# Nanobody swaps at the surface of a Chloroflexia phospholipase D

The nanobody covered a patch of a Chloroflexia phospholipase D where β-strands, flanking helices and loops presented histidines, tyrosines and aliphatic side chains among charged ones. All structures here, and every verdict on binding, came from computation rather than experiment.

The target, possibly a single domain of the enzyme: MTVGVLTLLIAQAQREIVIAAPFLQADQGLSRPPLSDALEAALVRGVHIYIASTGAALQTIKISSKSEHYRAQIHLYQPQTNIDDAHRLGSHAKFCIADGEQAYIGSANLTRPGLGEHLELGVLVEGALAQQVQSFWKHLLDIGFFVPVN

The starting nanobody: QVQLVESGGGPVEAGGSLRLSCAASGRTRIILLMAWFRQAPGKEREFLSVLFRNSDEASIADSVKGRFTMSRDPAKITVYLQMNGLKPEDTAVYYCAAARWGRSPTGSDEDDYKDWGQGTQVTVSS

Numbering runs sequentially along each chain, not by an antibody scheme. In the starting model, binder W101 in CDR3 lay against target E16, Y50, Q134, W137, K138 and L141, while binder R100 and K114 engaged target D142. CDR2 covered target H48, H75 and the stretch around R71, and CDR1 reached target Y50, H75 and I143. A script chose the swaps, and each mutant was built on and compared with the baseline, the best design up to that point.

## I30->S/F52->L/P105->G

The combination I30->S/F52->L/P105->G was predicted to be severely damaging. Binder F52 had rested against target H48 and H75, the backbone of binder P105 had hydrogen-bonded to that same H48, and binder I30 had only grazed the surface. The mutant could not be placed reliably on the target, and the blame could not be divided among its swaps.

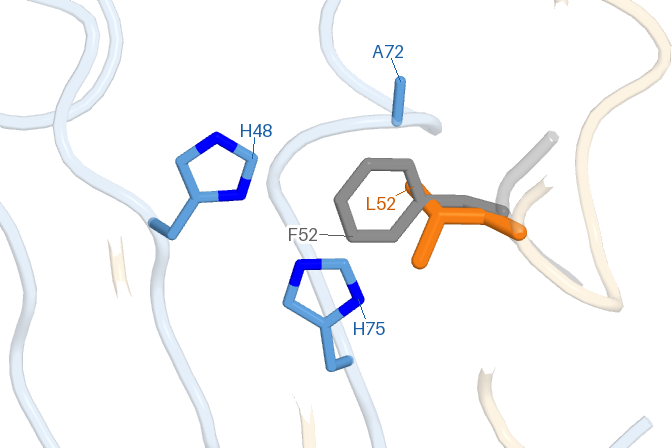
The binder swap F52->L, with the old side chain gray, the new one orange, and target H48, A72 and H75 blue. Each close-up shows one of several predicted models, with close polar atoms joined by dashes; only those that persist from model to model count as bonds in the text.

## L32->V/W101->S/G102->M

For L32->V/W101->S/G102->M, the predicted effect was strongly negative. No convincing complex emerged. Serine could hardly fill the broad site of binder W101, but binder L32 had also leaned on target Y50 and H75, and the binder G102 backbone had bonded to that tyrosine. Losing the indole was a plausible cause, though never tested alone.

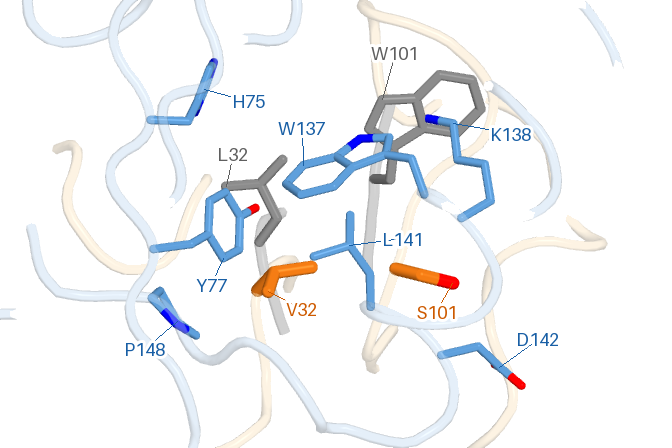
Binder W101->S and L32->V beside target H75, Y77, W137, K138, L141, D142 and P148.

## F52->L

On its own, F52->L was predicted to be damaging. With the ring that had lain against target H48 and H75 gone, the binder's position became uncertain. In this background, a branched leucine may have matched the histidines less well than a flat aromatic face.

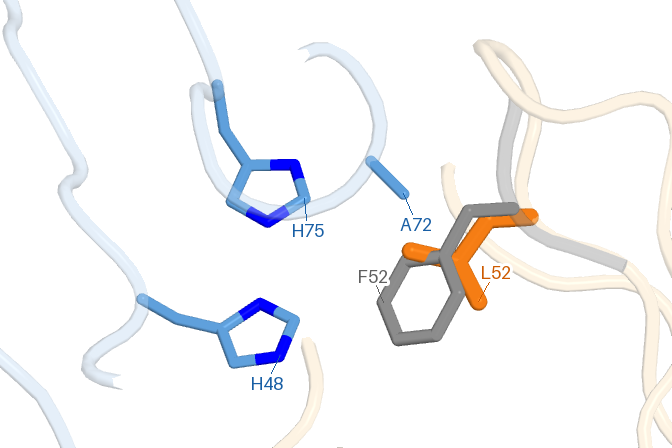
Binder F52->L near target H48, A72 and H75.

## F52->E

F52->E had a large negative predicted effect. It too left no dependable binding geometry. Glutamate presumably gave up the packing against target H48 and H75 while adding a charge that would be costly to shield from water.

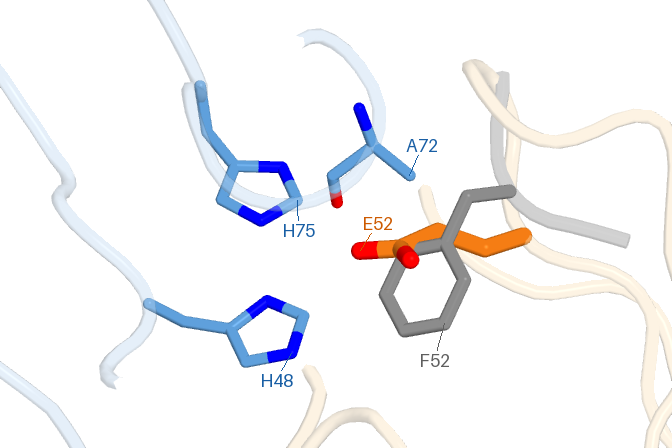
Binder F52->E with target H48, A72 and H75.

## N54->L

The predicted effect of N54->L was negative. Binder N54 had hydrogen-bonded to the backbone of target R71 and I74 and to target H75, besides touching target N150. Leucine is similar in size, but its side chain cannot form hydrogen bonds, which probably explained why the model no longer settled on a clear arrangement.

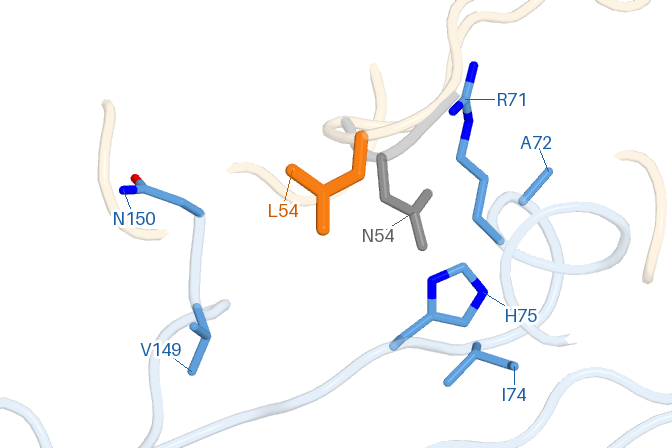
Binder N54->L among target R71, A72, I74, H75, V149 and N150.

## I31->P/L32->W/D56->E

Together, I31->P/L32->W/D56->E were predicted to be highly damaging. Binder I31 and D56 had merely brushed target P148 and R71, respectively, whereas binder L32 had sat against target Y50 and H75. Tryptophan may have crowded that site, or proline may have distorted CDR1; without a trustworthy complex, both remained guesses.

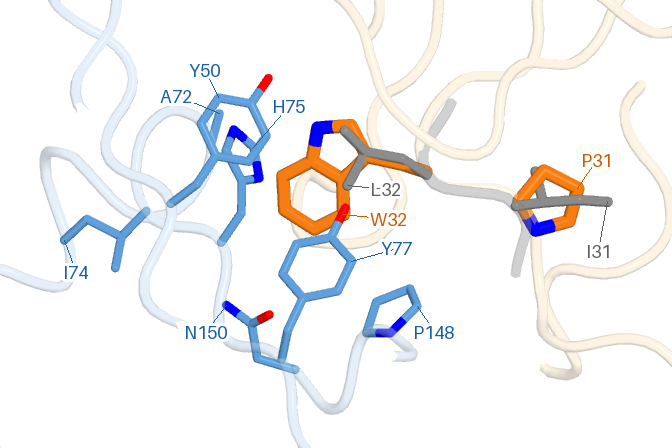
Binder L32->W and I31->P, overlaid on the baseline's pose, with target Y50, H75, Y77 and P148 among the residues drawn.

## G107->F

G107->F was predicted to be advantageous, and the mutant became the baseline. Glycine had made no lasting contact, while the new ring lay against target H48, and binder S104 came to rest on target R15. Hydrogen bonds from binder R27, G102 and P105 were lost, so the added packing apparently outweighed them.

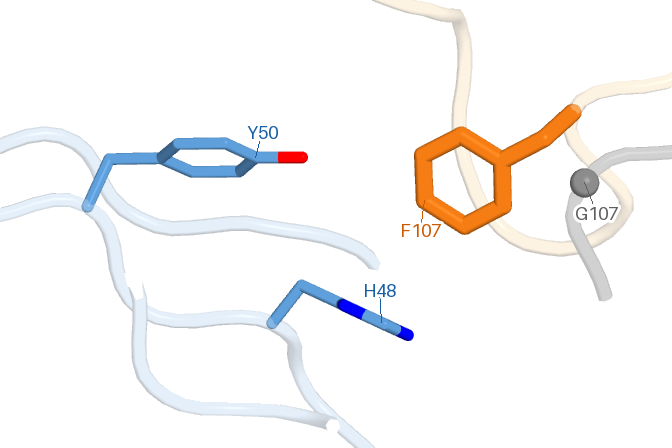
Binder G107->F next to target H48 and Y50.

## I30->S

I30->S was predicted to be tolerated, with no real gain, and was not kept. Isoleucine had skimmed target G144, V147 and P148, and serine skimmed only the last. Binder R100 lost its hydrogen bond to the target D142 backbone at no evident cost. Binder position 30 seemed peripheral to the interface.

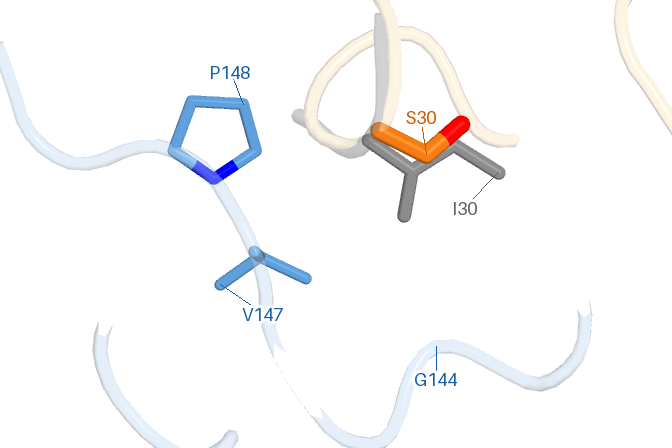
Binder I30->S alongside target G144, V147 and P148.

## R29->T/I31->P/F107->P

A sharply negative effect was predicted for R29->T/I31->P/F107->P. Binder R29 and I31 had made only glancing contact around target P148, while binder F107 had covered target H48. The mutant found no reliable placement. Removing the aromatic ring could have contributed, as could the backbone restrictions that proline imposes on either loop.

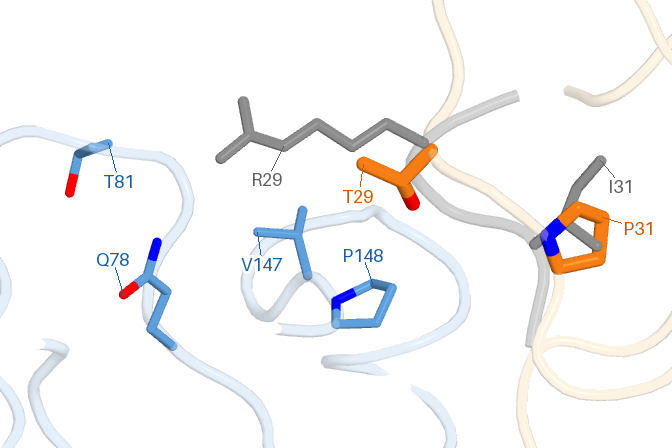
Binder R29->T and I31->P near target Q78, T81, V147 and P148.

## S104->M

S104->M was predicted to be very damaging. Binder S104 had nestled against target R15 and hydrogen-bonded to target E16, and the mutant yielded no credible complex. Methionine lacks the hydroxyl and is much longer, suggesting that this charged spot suited a small polar side chain.

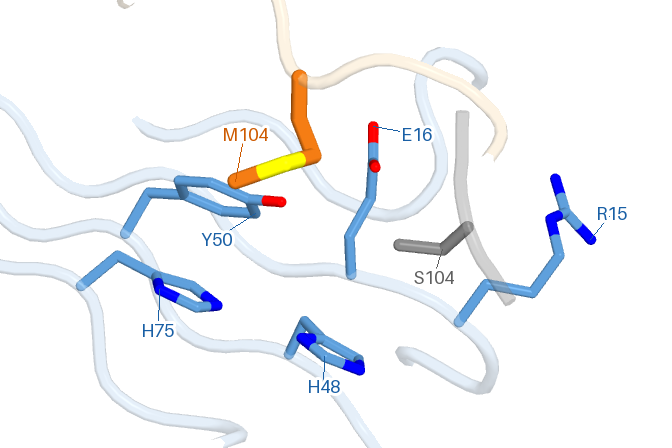
Binder S104->M, superimposed on the baseline's pose, with target R15, E16, H48, Y50 and H75.

## F52->W/R100->S/S104->R

With F52->W/R100->S/S104->R, the predicted effect was negative. Binder W52 kept contact with target H75 but not H48, which binder F107 also left, and binder R104 lacked serine's bond to target E16. Binder S100 did touch target L141 and hydrogen-bond to target D142, and binder R27, R29 and R103 gained contacts. These gains apparently failed to offset the losses.

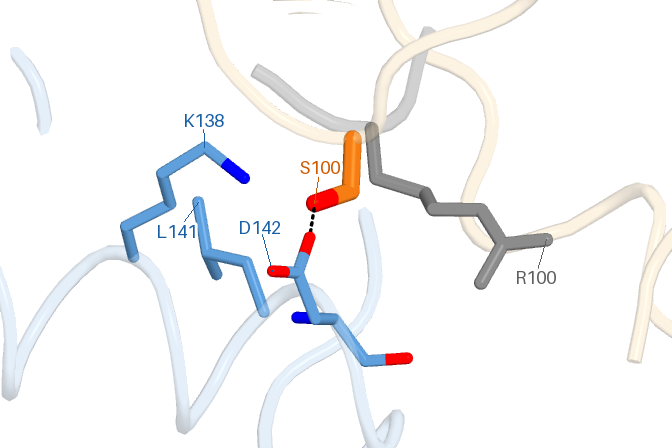
Binder R100->S facing target K138, L141 and D142.

## F52->A

The predicted effect of F52->A was neutral, so the baseline stood. Alanine gave up the packing on target H48 and H75, while binder S104 moved from target R15 to H48 and gained hydrogen bonds with target E16 and Y50. The ring was therefore dispensable here, perhaps because binder F107 now covered target H48. Leucine and glutamate had been tried only without F107, so side chain and background could not be disentangled.

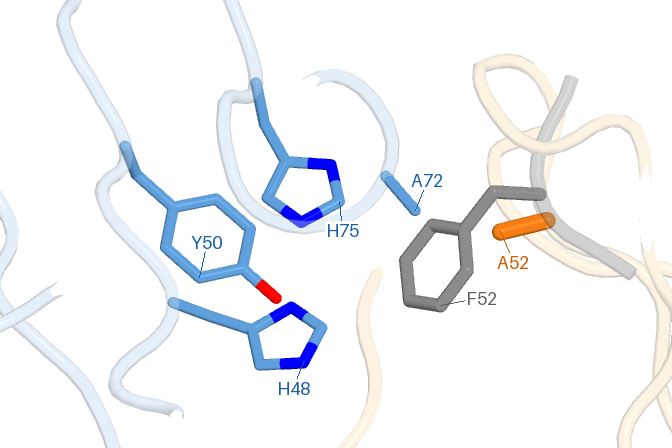
Binder F52->A with target H48, Y50, A72 and H75.

## S104->R

Taken alone, S104->R was predicted to be severely damaging. Arginine lay against target H48 and binder P105 took over the contact with target R15, but serine's hydrogen bond to target E16 disappeared. As with methionine, the likely problem was a long side chain replacing a compact hydroxyl, even though its charge might have seemed attractive to the glutamate.

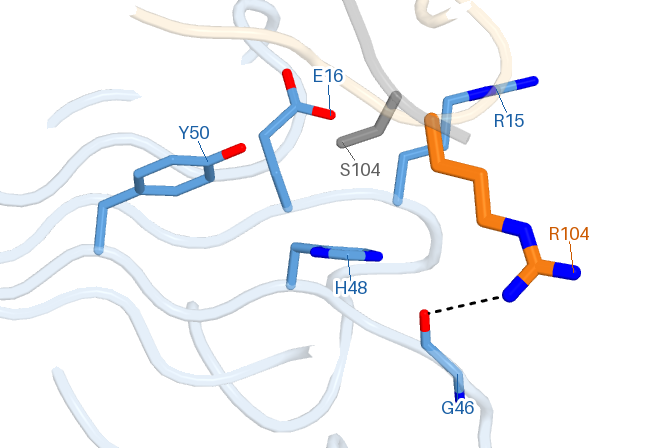
Binder S104->R amid target R15, E16, G46, H48 and Y50.

## F52->A/D56->E/P105->R

F52->A/D56->E/P105->R had a positive predicted effect, and all three swaps entered the baseline. Where proline had just grazed target R15, binder R105 hydrogen-bonded to the backbone of target Q14 and R45, lay on target G46, and bonded through its own backbone to target H48. Binder A52 and E56 made no persistent contact, the latter giving up a salt bridge to target R71, while binder R100 gained one with target D142.

R105 was the most plausible contributor, since a guanidinium group suits exposed backbone carbonyls, but no mutant isolated it.

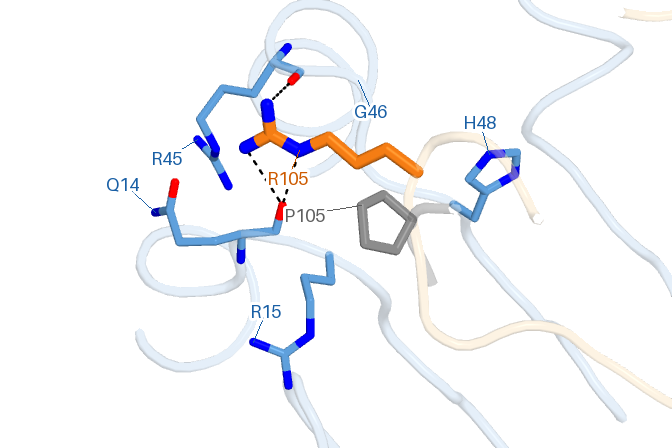
Binder P105->R beside target Q14, R15, R45, G46 and H48.

## F107->L

F107->L was predicted to be advantageous and was carried forward. Phenylalanine had by then touched both target H48 and H75; leucine kept only H48, while binder L32 gained packing against target Y50. A smaller hydrophobic group may have let the loops seat more comfortably, though the contacts did not fully explain the improvement.

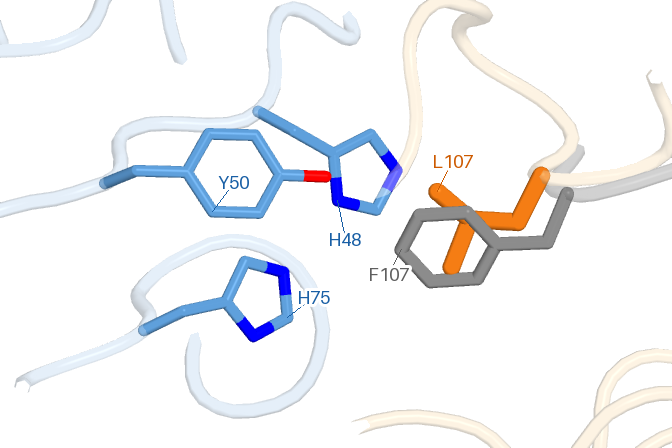
Binder F107->L near target H48, Y50 and H75.

## The design with F52->A/D56->E/P105->R/G107->L

This last baseline was the best overall, with a confidently modelled interface and a large predicted advantage over the start.

Its sequence: QVQLVESGGGPVEAGGSLRLSCAASGRTRIILLMAWFRQAPGKEREFLSVLARNSEEASIADSVKGRFTMSRDPAKITVYLQMNGLKPEDTAVYYCAAARWGRSRTLSDEDDYKDWGQGTQVTVSS

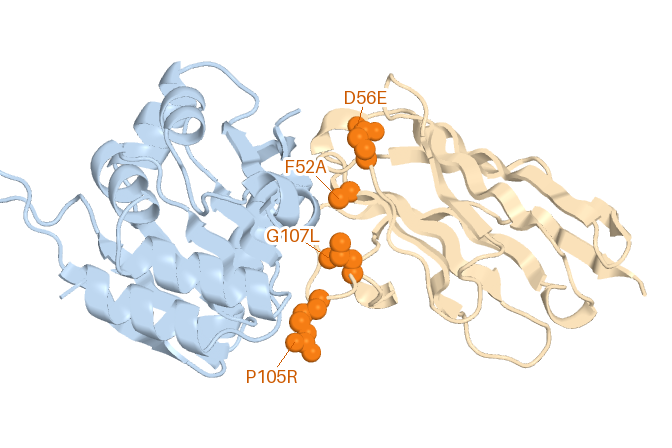
The whole final complex, with the target pale blue, the binder pale orange, and side chains differing from the start as orange spheres.

## What the predictions favored

The predictions favored a large aromatic residue at binder position 101, lying between target Y50 and the helix bearing W137 and L141, and a medium hydrophobic one at binder position 32 against target Y50, H75 and P148, although neither was varied alone. They also favored binder N54 for hydrogen bonds around target R71 to H75, a small polar residue at binder position 104, and a hydrophobic one at 107, preferably leucine, over target H48. In the best model, binder R105 reached the target backbone at R45, and binder R100 and K114 paired with target D142.

Binder position 30 accepted serine, and position 52 accepted alanine once 107 was hydrophobic. The predictions argued against long side chains at binder position 104, leucine at 54 and, at least in the starting background, leucine or glutamate at 52. Combinations that put proline at binder position 31 or removed W101 also fared badly.